Q: The target is an Actinomycetes 3-oxoacyl-[acyl-carrier protein] reductase: MTSLRRDPMPLRGRTALVTGGGRRGGIGHATACRLASYGASVVVHHFAPHDATQDWGADDVEAAVDDVRGHLVAEGAVVAGLHADLADPAEPQRVVQAARRIVGPLDLLVANQALSGSDGPLGDLADELDRHWAVDARASILLAQAWANAHDDARPGGAIVLLTSGQERGPMPGEVAYAAAKAAVAGITPTSSPTAGSGSTR

The starting nanobody, numbered sequentially along its chain, is: DVQLVESGGGLVQPGGSLRLSCAASESKLRLYDIAWYRQGPGEQRELVAVIDTLDDTKYADSVKGRFTISRDNAKNMVYLLMSNLRPEDTAVYYCNRSRNAPWGQGTQVTVSS

Predicted complex (target, then binder):
């Protein structure tokens, strides 16, 4: 029996923003690598506070972005990093618009950012809870809104993939990244439909 | 792998201005954070200014208010506008995308009366 051949670059010509992708070994980074290996251009958002012993562009983050770039396969596809603190409510829109300036219209949003920190019991300081909400939840909502407002209706397909912050007991990061990349491909691939000529919107 | 070429240096009197240029032959600069560094005689290379991919900028305290970094993606250029130059600004100036990327030859700025 013969099997169908798969498209090795199902995301050729497509563009993605992956938030929280600045740490090698993390889900965001693995997802960005997978999307690049499927032919996409990828913008990798990251945030790490600078410390007094480092210049701009911490070496670990630069290496992580370069690693994603090493997974590029499609002609003309690019990778770039964006540094932004998504606890600031103005930054999600700025990040989406900057990503669009870098790679053009944005087909995919993978929201994976979470505030790094120890698992503390609920009931810690109120400021800590507000900051977790701002990064883990509010930023994803604001990113999705900015993506939707800027989305080019003329481009077919588009997807938002929201990744949870509770990865400690689940599959390995590579397995989550694979699932996220498959979800992105499904969201981009037009559903074949024999619907004759009817116009559709988003 | 990205090779950047600096230009625009020269001899200028104190209080004068120069604009330095950073160009790439094959890479698109909009994809990178770009920084200017300088190195005076017998000194270590020091960071001067950074423009990131959001176009946010940072400056060394010694040049704040006098230097402006900017990016022109259409021309694939990054610039450093230096105003109110002082003799202590005398150095070879370099641009780079990261500390680990290859350094260019730089461009000499000399501020002397």
């Amino acid at each position: 029996m013969t099997s169908l051949r798969r498209d090795p670059m199902p995301l050729r010509g497509r563009t993605a923003l992956v938030t929280g992708g600045g740490r090698r070994g993390g889900i965001g980074h693995a997802t960005a690598c997978r999307l690049a290996s499927y032919g996409a251009s990828v913008v990798v958002h990251h945030f790490a506070p600078h410390d007094a012993t480092q210049d701009w562009g911490a070496d670990d983050v630069e290496a992580a972005v370069d690693d994603v770039r090493g997974h590029l396969v499609a002609e003309g596809a690019v990778v770039a990093g964006l540094h932004a603190d998504l606890a600031d409510p103005a930054e999600p829109q700025r990040v989406v618009q900057a990503a669009r300036r870098i790679v053009g219209p944005l087909d995919l949003l993978v929201a994976n950012q979470a505030l790094s920190g120890s698992d503390g019991p609920l009931g810690d300081l109120a400021d800590e809870l507000d900051r977790h909400w701002a990064v883990d939840a509010r930023a994803s909502i604001l990113l999705a809104q900015a993506w939707a407002n800027a989305h080019d209706d003329a481009r077919p397909g588009g997807a938002i993939v929201l990744l949870t912050s509770g990865q400690e007991r689940g599959p390995m990061p590579g397995e989550v990244a694979y699932a996220a990349a498959k979800a992105a491909v499904a969201g981009i691939t037009p559903t074949s439909s024999p619907t004759a000529g009817s116009g559709s919107t988003r | 792998d990205v090779q950047l070429v600096e230009s625009g240096g020269g001899l200028v009197q104190p209080g004068g201005s120069l604009r330095l240029s950073c160009a790439a032959s094959e890479s698109k600069l909009r994809l990178y954070d770009i920084a200017w560094y300088r190195q005076g005689p017998g000194e270590q290379r020091e960071l001067v200014a950074v423009i990131d991919t959001l176009d946010d900028t940072k400056y060394a305290d010694s040049v704040k208010g006098r230097f402006t970094i900017s990016r022109d993606n259409a021309k694939n250029m990054v610039y450093l506008l230096m105003s109110n130059l002082r003799p202590e600004d005398t150095a070879v100036y370099y641009c780079n995308r990261s500390r680990n990327a290859p350094w260019g030859q730089g461009t000499q700025v000399t501020v002397s009366s």

All structures and binding effects here are computed, not measured.

What does L54G, in the binder's CDR2, do in the first round?

A: It is predicted to boost binding, and becomes the current lead. Leucine rests against the target's L82, R94 and A98, which glycine only grazes, and binder D56 now lies near the like-charged target E91. These contacts don't explain the gain.

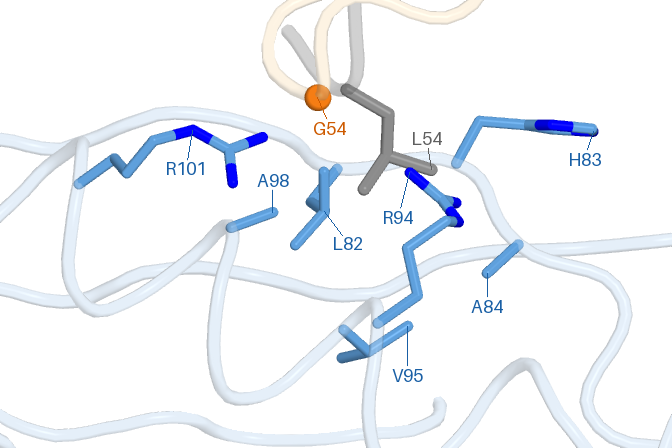
L54G near target L82, R94 and A98, with the old side chain gray, the new one orange and target residues blue. Dashes in these pictures mark polar contacts in a single prediction; the text goes by what most predictions agree on, which may be fewer bonds.

Q: What about K58S, also in CDR2?

A: Predicted binding is much weaker. In the current lead the lysine only brushes target A52, yet with serine no reliable binding pose emerges. So slight a contact leaves the loss unexplained.

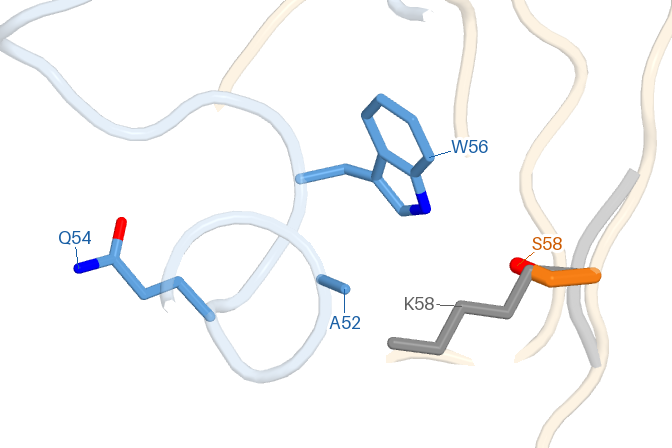
K58S, laid onto the earlier design's pose, near target A52, Q54 and W56.

Q: And R97Y, in CDR3?

A: That swap is predicted to diminish binding sharply. Arginine forms a salt bridge with D66 on a target helix, despite the positive target R69 nearby. Tyrosine hardly reaches target E62, and binder N100 loses its hydrogen bond to target D59. This acidic stretch probably suits a positive side chain better than a neutral ring.

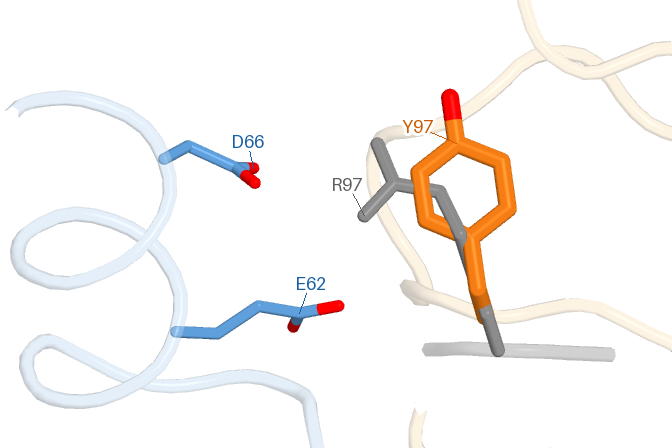
R97Y with target E62 and D66.

Q: How does T53M fare in CDR2?

A: It makes predicted binding far weaker. Threonine hydrogen-bonds to the backbone of G81 in a target strand, while the methionine variant finds no dependable pose. Methionine is longer and has no hydroxyl, so it may neither fit there nor replace the bond.

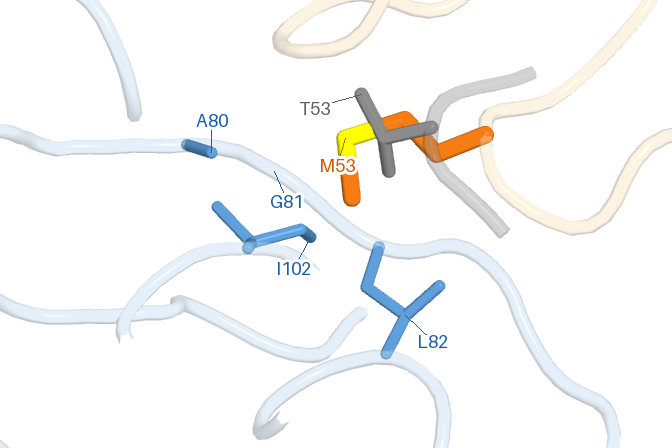
T53M beside target A80, G81 and L82.

Q: What happens with R30I/D56S, in CDR1 and CDR2?

A: Together they are predicted to boost binding, and both enter the current lead. R30's hydrogen bond to the backbone of target I102 gives way to nonpolar packing against that residue. Serine at 56 gives up a salt bridge with target R94 but removes a negative charge beside target E91. Binder G54 also gains a backbone hydrogen bond to R94, and binder K58 meets target W56. Neither swap can be credited alone.

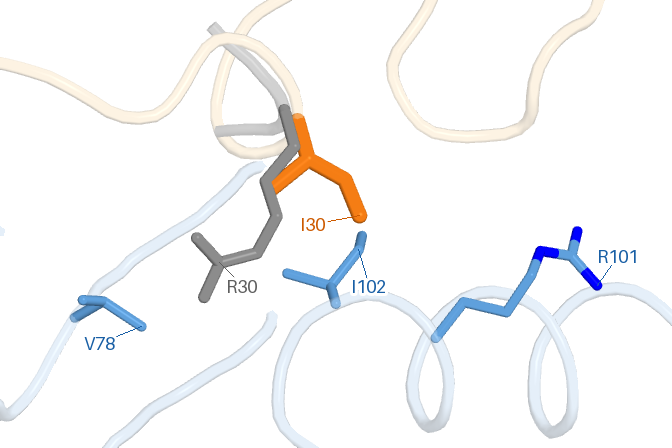
R30I with target V78, R101 and I102.

Q: Next is V50I/R99Y, in CDR2 and CDR3.

A: Predicted binding is about the same, so the pair is not kept. Isoleucine lies against W56, in a target loop, just as valine does. Tyrosine loses arginine's hydrogen bond to the W56 backbone and only skims target Q54, which suggests that bond is dispensable.

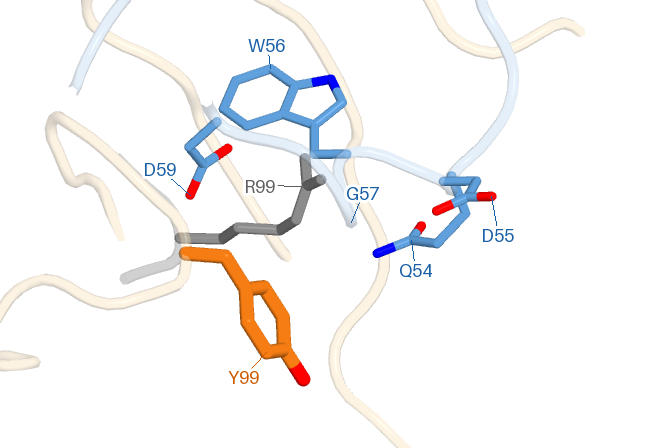
R99Y near target Q54, D55 and W56.

Q: What does N96V do in CDR3?

A: It leaves predicted binding essentially unchanged and is set aside. Asparagine has no stable target contact, whereas valine packs against target W56, as binder A35, Y37 and R99 now do. However, binder K58 leaves W56 and R97 loses its salt bridge to target D66, so gains and losses may cancel.

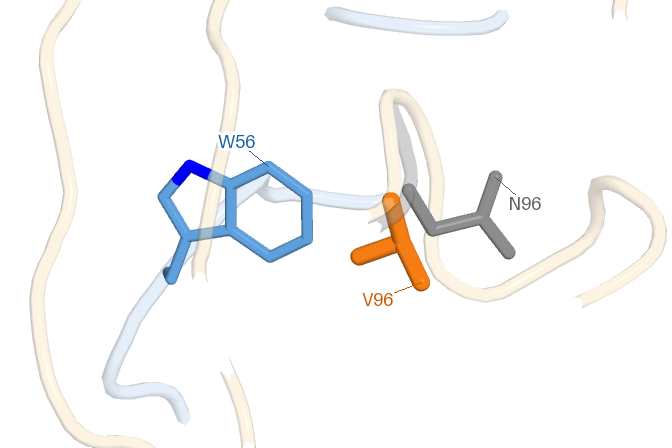
N96V with target W56.

Q: And D52F, in CDR2?

A: Predicted binding becomes much weaker. Aspartate scarcely meets target H83; phenylalanine presses against both H83 and target W56, and binder T53 adds packing with target G81 and I102. The added contacts don't explain the drop, though aspartate might help hold CDR2 in shape.

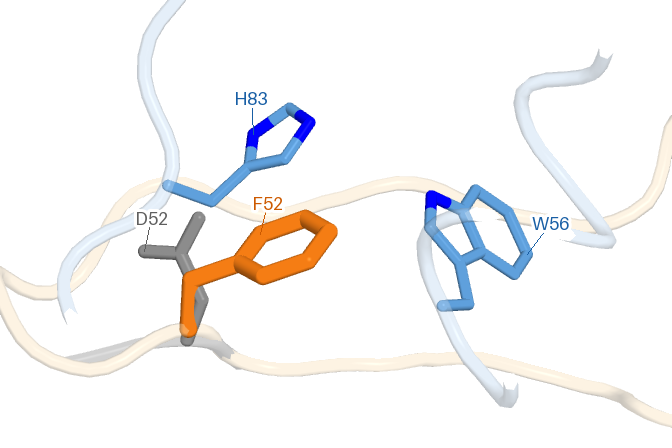
D52F with target W56 and H83.

Q: What comes of R99H, in CDR3?

A: No real change in binding is predicted, and arginine stays. Histidine trades the hydrogen bond to the target's W56 backbone for one to target D55. One polar contact with this loop seems as good as another.

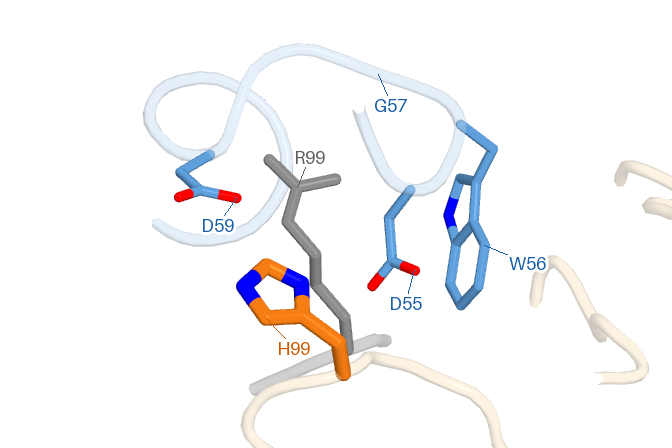
R99H near target D55, W56 and D59.

Q: How about L31D, in CDR1?

A: It is predicted to diminish binding greatly. Leucine sits on V78 and A80 of a target strand, and with aspartate no trustworthy pose is found. Burying a charge against these nonpolar side chains is probably costly.

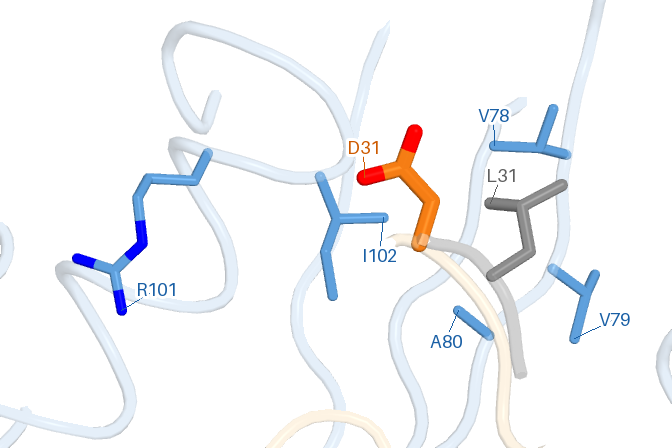
L31D near target V78, A80 and I102.

Q: What does the round with I30H/S98P, in CDR1 and CDR3, show?

A: Predicted binding is weaker. Histidine keeps isoleucine's packing on target I102 and adds a hydrogen bond to its backbone. Proline gives up serine's hydrogen bond to target E62 and leans on target W56, while binder G54 loses its bond to target R94. The lost bonds may matter, but the two swaps can't be separated.

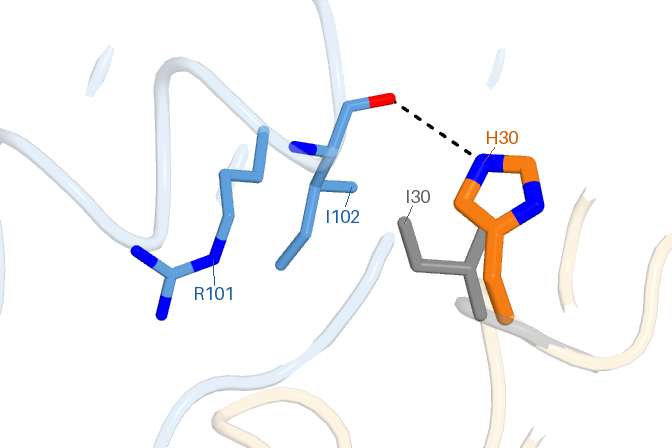
I30H with target R101 and I102.

Q: And Y32F, in CDR1?

A: Predicted binding holds about level, so tyrosine remains. Either ring rests against target R69, suggesting the hydroxyl adds little. Target W56 gains binder A35 and Y37 as neighbors and loses K58.

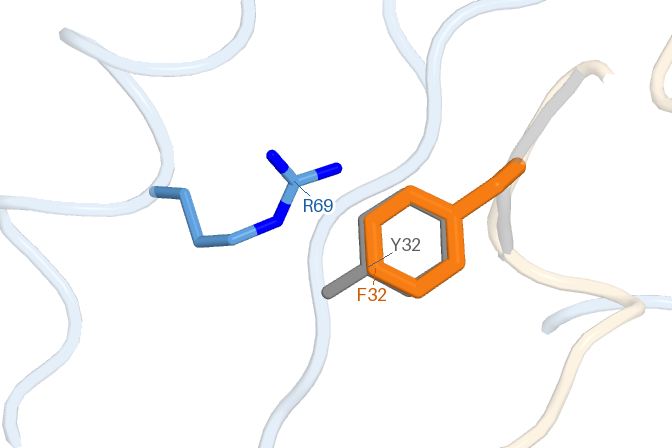
Y32F with target R69.

Q: What about S56R, in CDR2?

A: Predicted binding is stronger, making this the current lead. Serine has only a glancing contact with target R94. Arginine forms a salt bridge with target E91 and lies along R94 despite their like charges, and that bridge plausibly drives the gain. Binder A35 and Y37 also settle against target W56, while K58 leaves it and G54 loses its bond to R94.

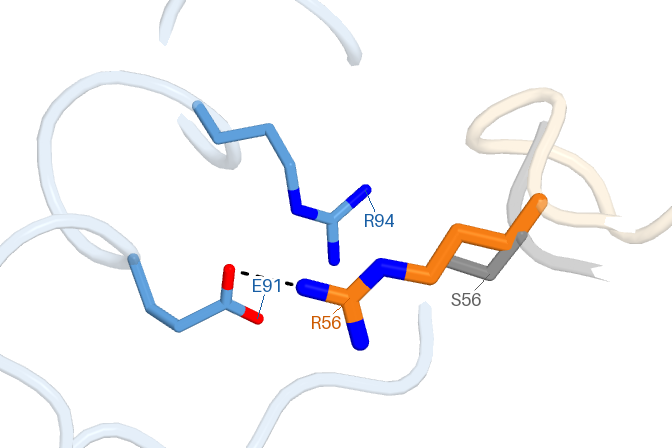
S56R with target E91 and R94.

Q: How does G54M do in CDR2?

A: It makes little difference to predicted binding, and glycine stays. Methionine packs against target L82, R94 and V95, where glycine makes only faint contact, but binder R56 loses its packing on R94. Since methionine is tolerated, size alone can't explain leucine's poorer showing.

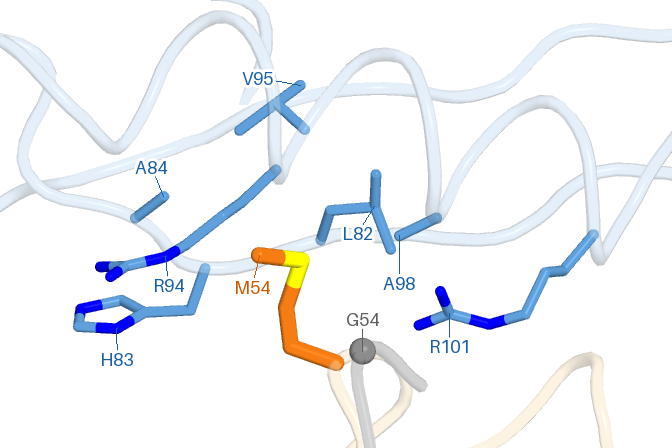
G54M near target L82, R94 and V95.

Q: And A35I/G54P, in CDR1 and CDR2?

A: The pair is predicted to diminish binding severely. Alanine packs against target W56, but isoleucine only grazes target A58 and D59, and binder D33 and Y37 lose W56 too. Proline adds packing on target L82 and A98, and binder S98 on target E62, while binder L31 slips off target A80. Isoleucine may crowd the tryptophan's site, or proline may distort CDR2; either could be responsible.

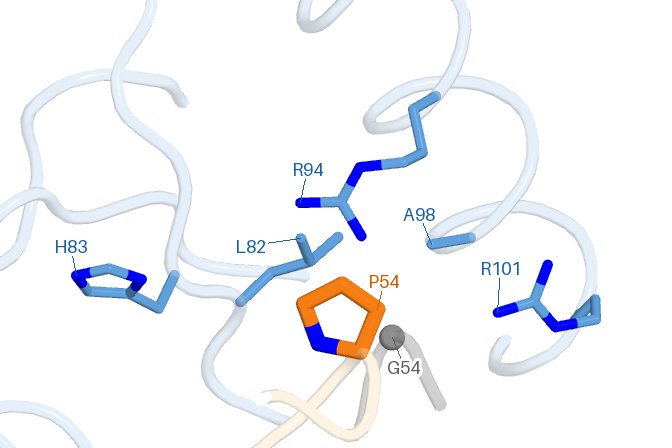
G54P near target L82, R94 and A98.

Q: What does R56E do in CDR2?

A: It leaves predicted binding weaker. Glutamate still packs against target R94 and forms a salt bridge with it, but arginine's bridge to target E91 is gone. Pairing with E91 appears to be worth more, perhaps because an acid reaching for R94 must also sit near E91's negative charge.

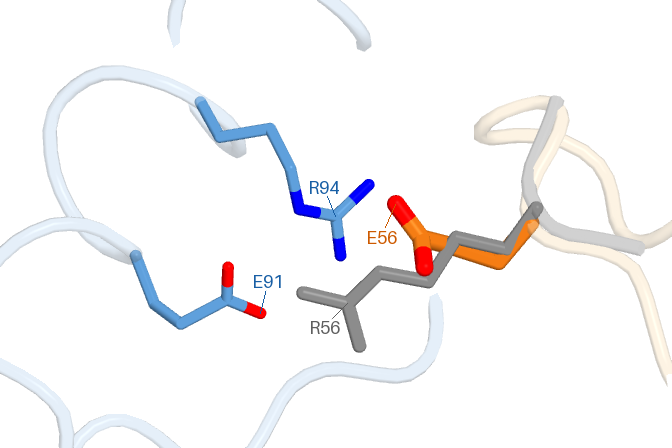
R56E with target E91 and R94.

Q: And V50L, in CDR2?

A: Predicted binding is much the same, so valine is retained. Leucine also rests on target W56, although binder D33 loses that contact. The position seems to accept several aliphatic side chains.

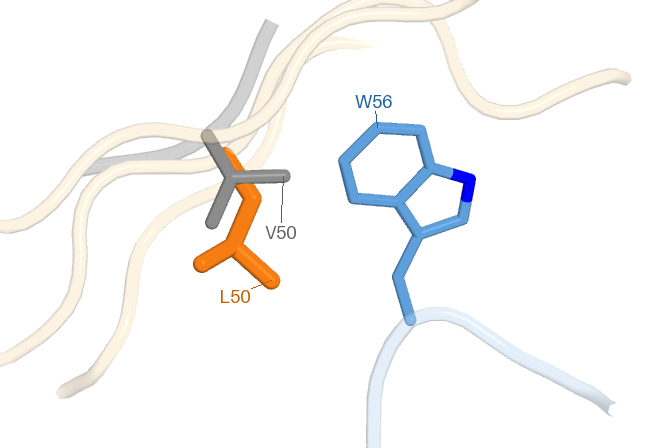
V50L with target W56.

Q: Which design is best overall?

A: The one carrying R30I/L54G/D56R relative to the start, with position 56 changing by way of serine. Its predicted binding is far stronger than the starting nanobody's, and its interface is modelled with confidence.

Its sequence is: DVQLVESGGGLVQPGGSLRLSCAASESKLILYDIAWYRQGPGEQRELVAVIDTGDRTKYADSVKGRFTISRDNAKNMVYLLMSNLRPEDTAVYYCNRSRNAPWGQGTQVTVSS

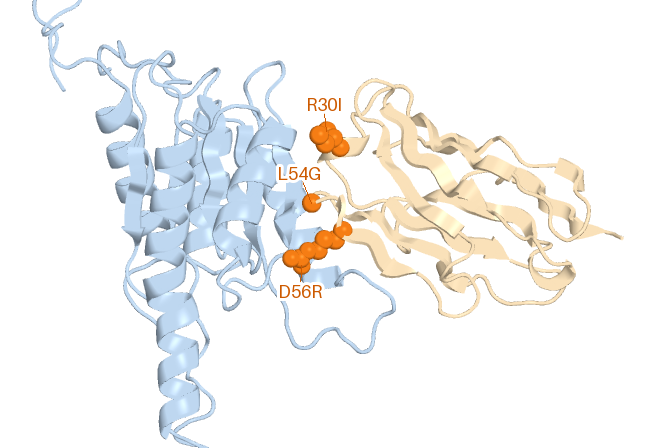
The final complex, with the target pale blue, the binder pale orange and side chains that differ from the start as orange spheres.

Q: What does this target want from a binder?

A: The predictions favor a mostly nonpolar cradle for target W56, formed by binder D33, A35, Y37, L47 and V50, with valine, isoleucine or leucine acceptable at 50. They favor hydrophobic CDR1 contacts too: L31 on target V78 and A80, a ring at 32 against target R69, and possibly isoleucine at 30 on target I102. Binder 53 is best left as a threonine bonding to the target's G81 backbone.

Arginine is preferred at binder 56, facing target E91, and at 97, facing target D66, with binder S98 and N100 hydrogen-bonding to target E62 and D59. Binder 54 does well with glycine or methionine, and 99 is tolerant. D52 and K58 are worth keeping although they make little contact.

The predictions argue against an acid at binder 31 or 56, a long nonpolar chain at 53, an aromatic ring at 52 or 97, and the combinations A35I/G54P and I30H/S98P. Extra contact alone is no guarantee of stronger predicted binding.